The binder covered a mostly helical surface of the ribonuclease P protein component from an Armatimonadota bacterium, together with nearby loops. The binder was a nanobody (VHH).

Target sequence: MLPRKERLTDSEEFGQVFRRGRGVGGPLMLLKALKVRDDRVRVGVSVSRKLGKAVARNRAKRLLREAARRYVGAIRPGYDVVLVAKEGLASASFQEIVGSLGSLLFQARLLCSRRSPAESSSG

Starting nanobody: QVQLVESGGGLVQAGGSLRLSCAASGSISSLLAVGWYRQAPGKQRELVAVIFAGGITGYADSVEGRSTISSDNAKNTVYLQLSSLKPEDTAVYYCNALKSYGDRGYGNYNYWGQGTQVTVSS

Folding the sequences together gives this model.
Amino acid sequence: MLPRKERLTDSEEFGQVFRRGRGVGGPLMLLKALKVRDDRVRVGVSVSRKLGKAVARNRAKRLLREAARRYVGAIRPGYDVVLVAKEGLASASFQEIVGSLGSLLFQARLLCSRRSPAESSSG
Amino acid sequence: QVQLVESGGGLVQAGGSLRLSCAASGSISSLLAVGWYRQAPGKQRELVAVIFAGGITGYADSVEGRSTISSDNAKNTVYLQLSSLKPEDTAVYYCNALKSYGDRGYGNYNYWGQGTQVTVSS
Repeated sequence: MLPRKERLTDSEEFGQVFRRGRGVGGPLMLLKALKVRDDRVRVGVSVSRKLGKAVARNRAKRLLREAARRYVGAIRPGYDVVLVAKEGLASASFQEIVGSLGSLLFQARLLCSRRSPAESSSG
Repeated sequence: QVQLVESGGGLVQAGGSLRLSCAASGSISSLLAVGWYRQAPGKQRELVAVIFAGGITGYADSVEGRSTISSDNAKNTVYLQLSSLKPEDTAVYYCNALKSYGDRGYGNYNYWGQGTQVTVSS
């Protein structure tokens, strides 16, 4: 689960990212990103109706949220990001979902690298 | 904690090839991504190539078509094959592993190796 401060849940703000954000996509998901004035990162997740019935869509939403949680610290500050699970995600493994998200963040130039605790200790 | 050890650097003539290796202390299949960065004297560290979970790859424009990143999960090793090397490829090459923060919360850590020098002579 994403931390509360990093969840994009307001329906109007979600809609602004979807309508005005810059998009990249692949067979598993669409990524839309909108630059915001502050240095926060928020991620919203939705699922295409074409993906399947309610059980499949709920599973896809859960998996995509977990994948987003794994990346949130690596997303460039100052963006609201919306992820839309596509039909292809229904049959994808979690590792494929995580890799696809990473690749889309890279393509959107949102994947950002920073120092780790291990680097600061001795290198 | 992930420890990364790079190897395979050295002196090579322009037009030549090298294969860099990054050995990880833990399973690379559990990482979000493993990448190669390089830093030339007086320049910022820049991405060269990255391999994500599931095997999807990405490349910087400067090396696209001249490089291949791959992994061997059984050996916990990621490779960067560089070919058609140019003097401007001269740099220290660093391995980077991106790992989720895991049970301690959310977020990410980047782990860095100590680097391996690549020097391309004309």

Structures and binding outcomes alike were computational estimates, and none was measured. Numbering is sequential along each chain, rather than by an antibody scheme. Each step was compared with the template, the best design up to that point. Swapped residues always belonged to the binder, and the residues they touched to the target.

## Step 1: Leu98

Isoleucine went in place of Leu98, a CDR3 residue that rested against target Ala74. The swap was predicted to hurt binding, and the template stayed. No reliable pose emerged. Isoleucine branches closer to the backbone than leucine does, which may have fitted this spot poorly.

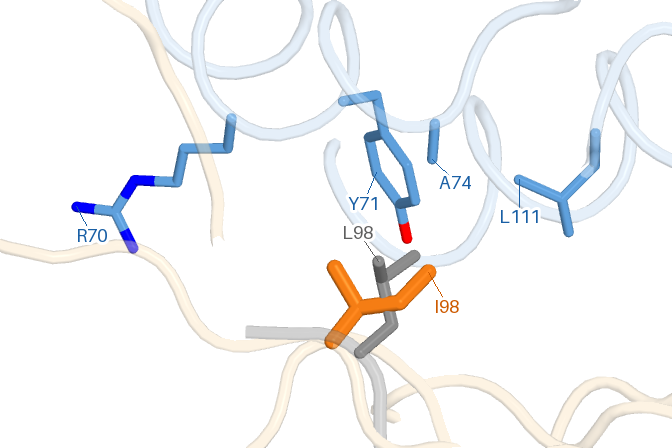
Isoleucine in place of Leu98 near target Tyr71 and Ala74, with the old side chain gray, the new one orange and target residues blue. In every panel, a dashed line is a polar contact in that particular model; the text follows the consensus of the predictions, so the two can differ.

## Step 2: Leu32 and Ser100

Valine went in place of Leu32, which lay against target Arg70 and Tyr71 from CDR1, and tyrosine in place of CDR3 Ser100, which grazed Arg70. The variant showed essentially unchanged predicted binding and was not kept. Valine held leucine's partners. Tyrosine packed against Arg69 and Arg70 and hydrogen-bonded to Arg69, while binder Tyr37 reached target Ser113. The added contacts brought no net benefit, though opposing effects could have cancelled.

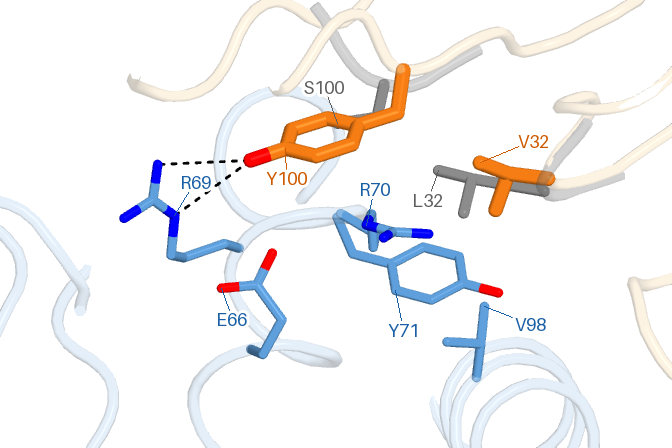
Valine in place of Leu32 and tyrosine in place of Ser100, near target Arg69, Arg70 and Tyr71.

## Step 3: Phe52

Tyrosine went in place of Phe52, whose CDR2 ring lay across target Gly99, Gly102, Ser103, Phe106 and Leu111. This seemed to diminish predicted affinity sharply, and it was dropped. The variant could not be placed with confidence. Glycines leave a flat patch on a helix where a ring can lie close, and that snug, largely nonpolar site probably could not accommodate a hydroxyl.

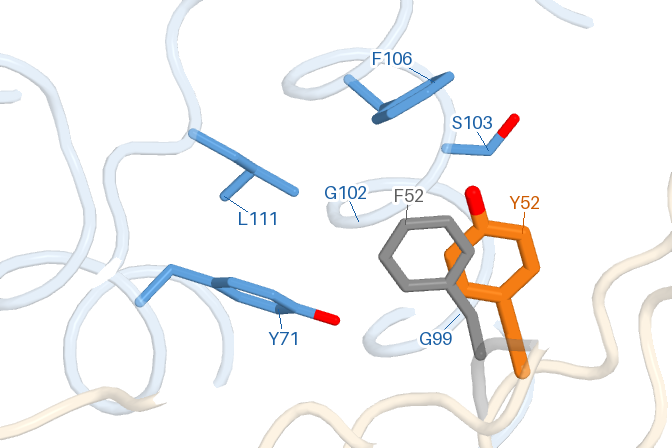
Tyrosine in place of Phe52, near target Gly99, Gly102, Phe106 and Leu111.

## Step 4: Asn108

Glutamate went in place of Asn108, which sat against target Gly73 and Ala74 from CDR3. Introduced into the template, it produced a loss in predicted binding and was discarded. Glutamate made no lasting contact. A longer, charged side chain plausibly suited this close approach to the target's backbone less well than a short, neutral amide.

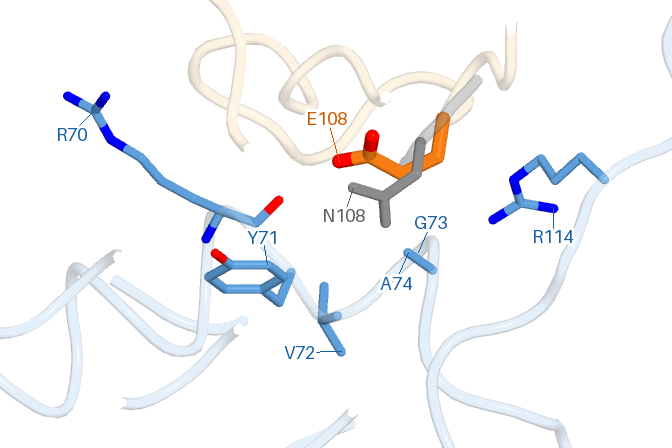
Glutamate in place of Asn108, near target Gly73 and Ala74.

## Step 5: Phe52 and Leu98

Leucine went in place of Phe52, the ring on the target's Gly99 and Gly102 patch, and tyrosine in place of Leu98, beside target Ala74. For this variant, modelled binding deteriorated greatly, so the template stood. There was no dependable pose. Losing the flat ring or crowding position 98 could each have been responsible.

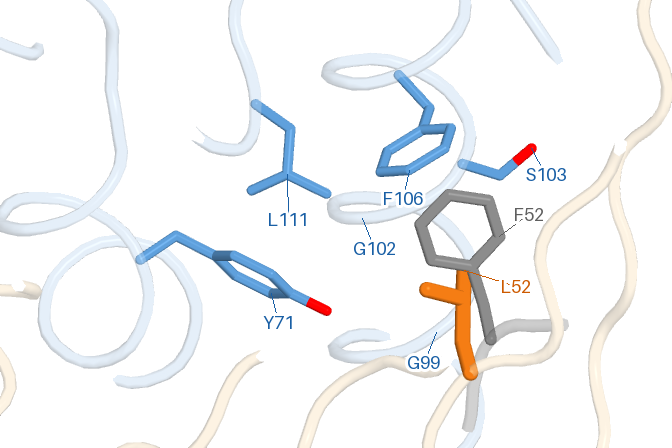
Leucine in place of Phe52, near target Gly99, Gly102 and Phe106.

## Step 6: Leu32

Tyrosine went in place of Leu32, the neighbour of target Arg70 and Tyr71. The swap was predicted to hurt binding badly and was rejected. No convincing complex formed in the model. Since valine had been tolerated in step 2, the large ring was probably too bulky here.

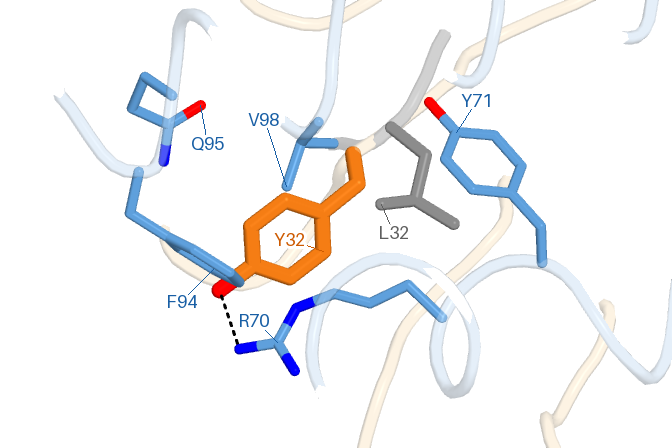
Tyrosine in place of Leu32, near target Arg70 and Tyr71.

## Step 7: Ala53

Valine went in place of Ala53, a CDR2 residue that only brushed target Gln95, Val98 and Gly99. The variant showed improved predicted binding and became the template. Valine packed against Gln95 and Val98. Its extra methyl groups likely filled a small gap, turning a glancing touch into nonpolar packing.

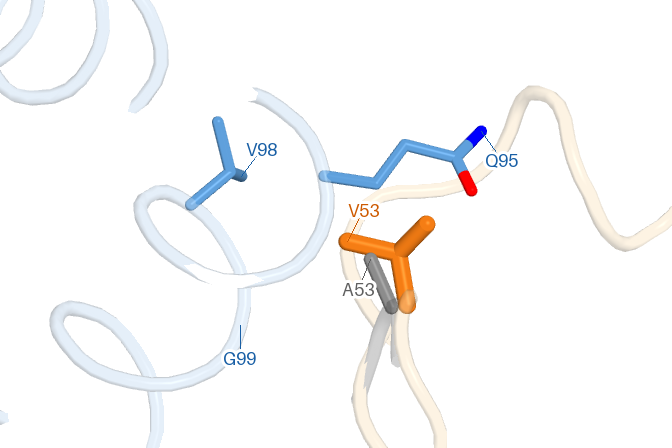
Valine in place of Ala53, near target Gln95, Val98 and Gly99.

## Step 8: Tyr111

Phenylalanine went in place of Tyr111, which skimmed target Ser116 from CDR3. This seemed to leave predicted affinity intact, and tyrosine was retained. The pose shifted, and phenylalanine found no consistent partner. The hydroxyl apparently contributed little at this edge of the interface.

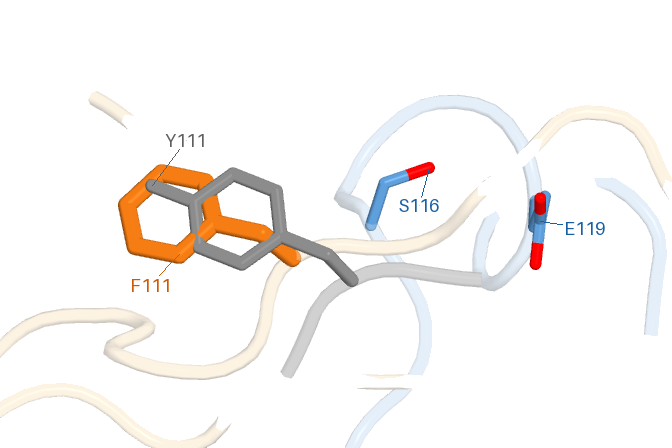
Phenylalanine in place of Tyr111, near target Ser116 and Glu119.

## Step 9: Leu98

Isoleucine went in place of Leu98, next to target Ala74, this time alongside Val53. Introduced into this template, it produced a loss in predicted binding and was set aside. Isoleucine leaned on target Leu111 instead. Binder Tyr106 gained packing with target Pro3, Arg69 and Val72, while binder Ser100 lost a hydrogen bond to the Arg70 backbone. Together with step 1, this suggested that leucine's shape mattered for seating CDR3.

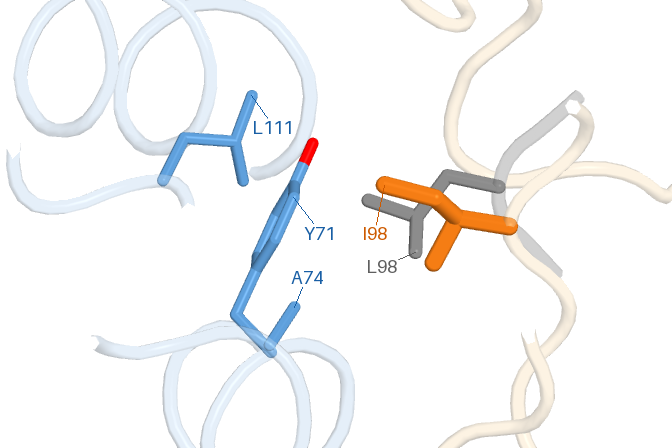
Isoleucine in place of Leu98, near target Tyr71, Ala74 and Leu111.

## Step 10: Tyr101

Alanine went in place of Tyr101, a CDR3 residue without a stable target contact. For this variant, modelled binding improved, and it became the template. Alanine had no steady partner either, but its neighbours changed. The backbone of binder Gly105 hydrogen-bonded to target Arg69, and binder Tyr106 packed on target Pro3 and hydrogen-bonded to Glu6. Binder Ser100 lost its bond to the Arg70 backbone. Removing the ring may have let the loop settle differently, an indirect effect.

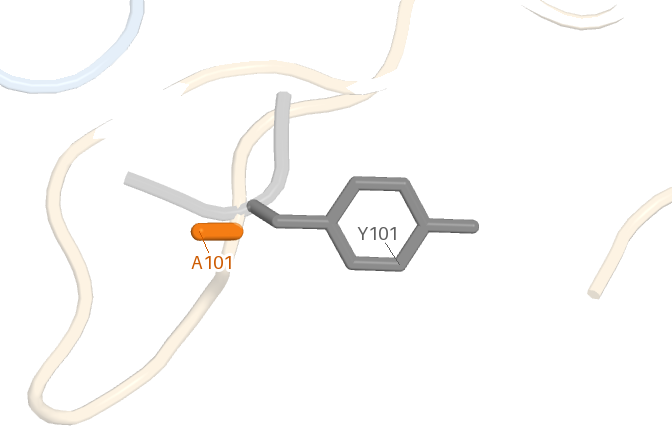
Alanine in place of Tyr101, with no target residue close enough to be drawn.

## Step 11: Ile56 and Gly58

In CDR2, asparagine went in place of Ile56, which lay on target Ser100 and Ser103, and aspartate in place of Gly58, which scarcely reached Phe106. The pair was predicted to help binding and was carried forward. Asn56 packed on Gly99 and Ser103 and hydrogen-bonded to the backbone of target Ser100. Asp58 hydrogen-bonded to Ser103 and packed on Phe106, and binder Trp112 met target Pro117. Short polar side chains plausibly suited this serine-bearing stretch, though neither swap could be credited alone.

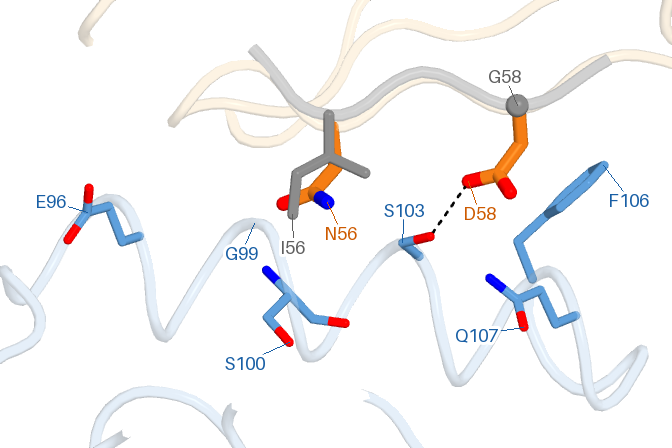
Asparagine in place of Ile56 and aspartate in place of Gly58, near target Ser100, Ser103 and Phe106.

## Step 12: Leu32 and Asn108

Glycine went in place of Leu32, which rested on target Arg70 and Tyr71, and serine in place of Asn108. By now Asn108 hydrogen-bonded to the backbone of Arg70, Gly73 and Ala74 and packed against Tyr71, Gly73 and Ala74. The variant showed greatly reduced predicted binding and was dropped. Its pose was unresolved. Glycine offered no side chain for packing, and serine probably could not reproduce the amide's bonds, but their shares of the loss were unknown.

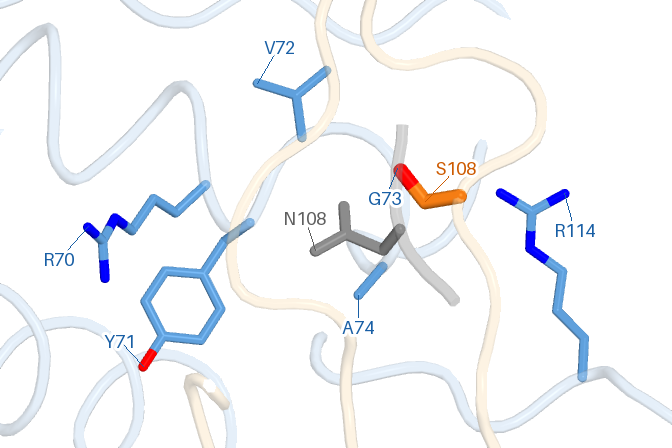
Serine in place of Asn108, near target Arg70, Gly73 and Ala74.

## Step 13: Asn56

Threonine went in place of Asn56, which touched target Gly99 and Ser103 and bonded to the Ser100 backbone. This seemed to diminish predicted affinity, so asparagine stayed. Threonine kept only the Ser103 packing, and binder Asn110 lost its packing on target Ser113. The shorter side chain probably could not reach as far along the helix.

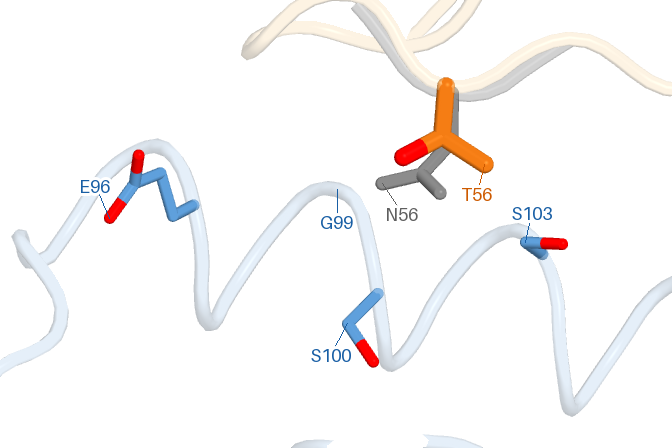
Threonine in place of Asn56, near target Gly99, Ser100 and Ser103.

## Step 14: Gly105

Tyrosine went in place of Gly105, a CDR3 residue now only lightly touching target Arg69. Introduced into the template, it produced a loss in predicted binding and was not kept. The pose moved, leaving the ring just grazing target Lys5. Binder Gly102 lost its backbone bond to Arg69, and binder Tyr109 took over from Trp112 against target Pro117. The loop may have needed glycine's small size or flexibility.

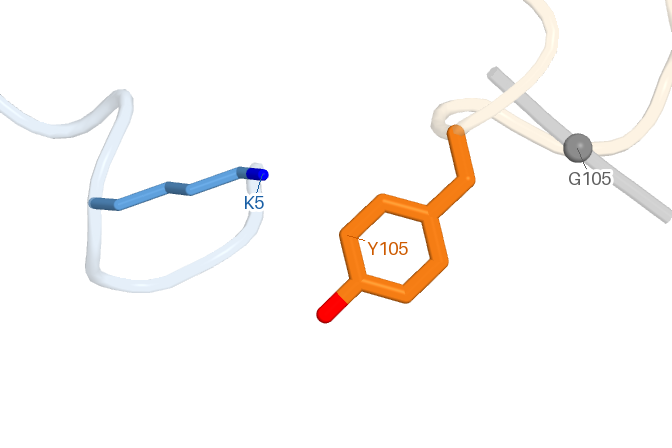
Tyrosine in place of Gly105 near target Lys5, with the old binder laid onto the new pose.

## Step 15: Gly54 and Asn56

Alanine went in place of CDR2 Gly54, which brushed target Gln95, and isoleucine in place of Asn56, the partner of target Gly99, Ser100 and Ser103. For this variant, modelled binding persisted about unchanged, and the template remained. Alanine packed on Gln95 and Glu96, and isoleucine on Gly99 and Ser100. Binder Val50 lost contact with target Phe106, as did binder Trp112 with Pro117. New packing may have offset the missing hydrogen bond, which was evidently not indispensable.

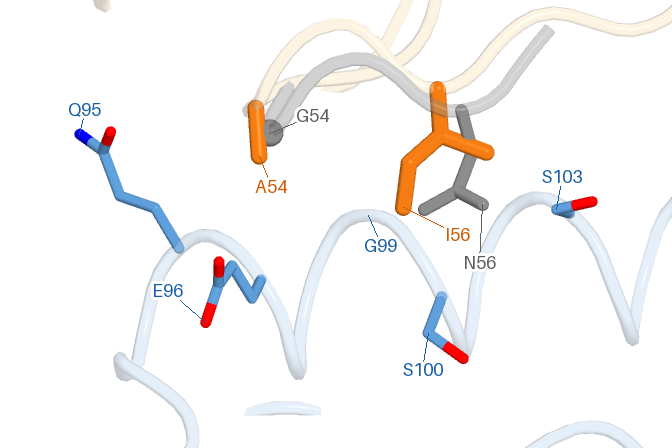
Alanine in place of Gly54 and isoleucine in place of Asn56, near target Gln95, Glu96, Gly99 and Ser100.

## Step 16: Val53

Leucine went in place of Val53, which nestled against target Gln95 and Val98. The swap was predicted to hurt binding, and valine was retained. Leucine kept both partners and added a backbone-to-backbone hydrogen bond with Gly99, while binder Trp112 lost target Pro117. The local contacts did not explain the decline. Leucine may have overfilled a gap that valine fitted.

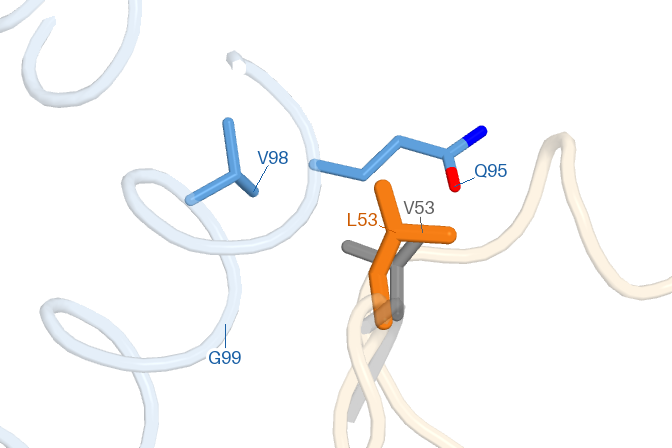
Leucine in place of Val53, near target Gln95, Val98 and Gly99.

## Step 17: Phe52 and Gly54

Leucine went in place of Phe52, which spanned target Gly99, Gly102, Ser103, Phe106 and Leu111, and asparagine in place of Gly54, at the fringe of Gln95. The variant showed much weaker predicted binding and was discarded. In a shifted pose, leucine reached only Gly102 and Ser103, and Asn54 packed on Gly99. Binder Val53 gained a backbone bond to Gln95 and Trp112 met Ser113, but Asn56 lost its packing on Ser103 and Asn108 on Ala74. Losing the ring was a likely cause, although Asn54 could have contributed.

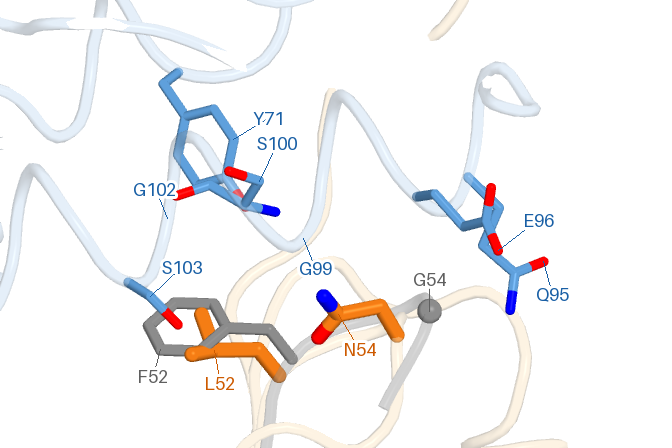
Leucine in place of Phe52 and asparagine in place of Gly54, near target Gly99, Gly102 and Ser103.

## Step 18: Asp58 and Tyr106

Glycine went in place of Asp58, which bonded to target Ser103 and touched Phe106. Threonine went in place of CDR3 Tyr106, which packed on target Pro3, Glu6 and Val72 and bonded to Glu6. The pair seemed to leave predicted affinity intact and was not adopted. Glycine hardly reached Phe106, and threonine kept only Pro3. Binder Asn108 lost its packing on Tyr71, and Asn110 its bond to Ser113. The contacts did not explain this tolerance, though the lost ones may have been peripheral.

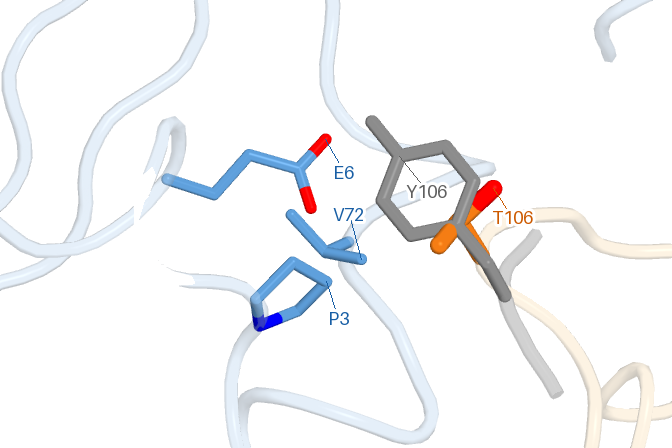
Threonine in place of Tyr106, near target Pro3, Glu6 and Val72.

## The resulting design

The best design was the template from step 11, carrying Val53, Asn56, Asp58 and Ala101. Its predicted binding was far better than the start's, and its interface was modelled with confidence.

Final nanobody: QVQLVESGGGLVQAGGSLRLSCAASGSISSLLAVGWYRQAPGKQRELVAVIFVGGNTDYADSVEGRSTISSDNAKNTVYLQLSSLKPEDTAVYYCNALKSAGDRGYGNYNYWGQGTQVTVSS

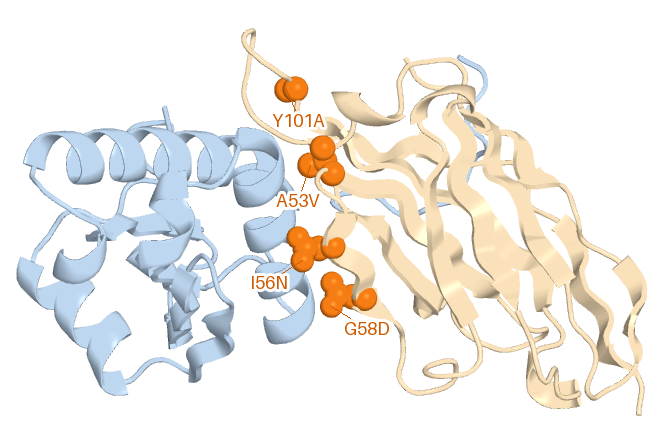
The whole final complex, with the target pale blue, the binder pale orange and the side chains that differ from the start as orange spheres.

## What the predictions favored

On the target helix running from Gln95 to Phe106, the predictions favored phenylalanine at binder position 52, over Gly99 and Gly102, and valine at 53, against Gln95 and Val98. Binder Asn56 and Asp58 helped as a pair near target Ser100 and Ser103, although each could be reverted, alongside another swap, at little predicted cost.

Around target Arg70 to Ala74, they favored a medium aliphatic side chain at binder position 32, leucine at 98 and asparagine at 108, whose amide suited the target's backbone. Within CDR3, small residues were preferred over tyrosine at 101 and 105.

The swaps to avoid were tyrosine at binder position 32 or 52, leucine at 53, threonine at 56, isoleucine at 98 and glutamate at 108. Paired swaps that removed the Phe52 ring, or shrank both Leu32 and Asn108, also fared very poorly. Overall, the predictions favored a close fit in size and shape, and extra contacts alone did not reliably bring a gain.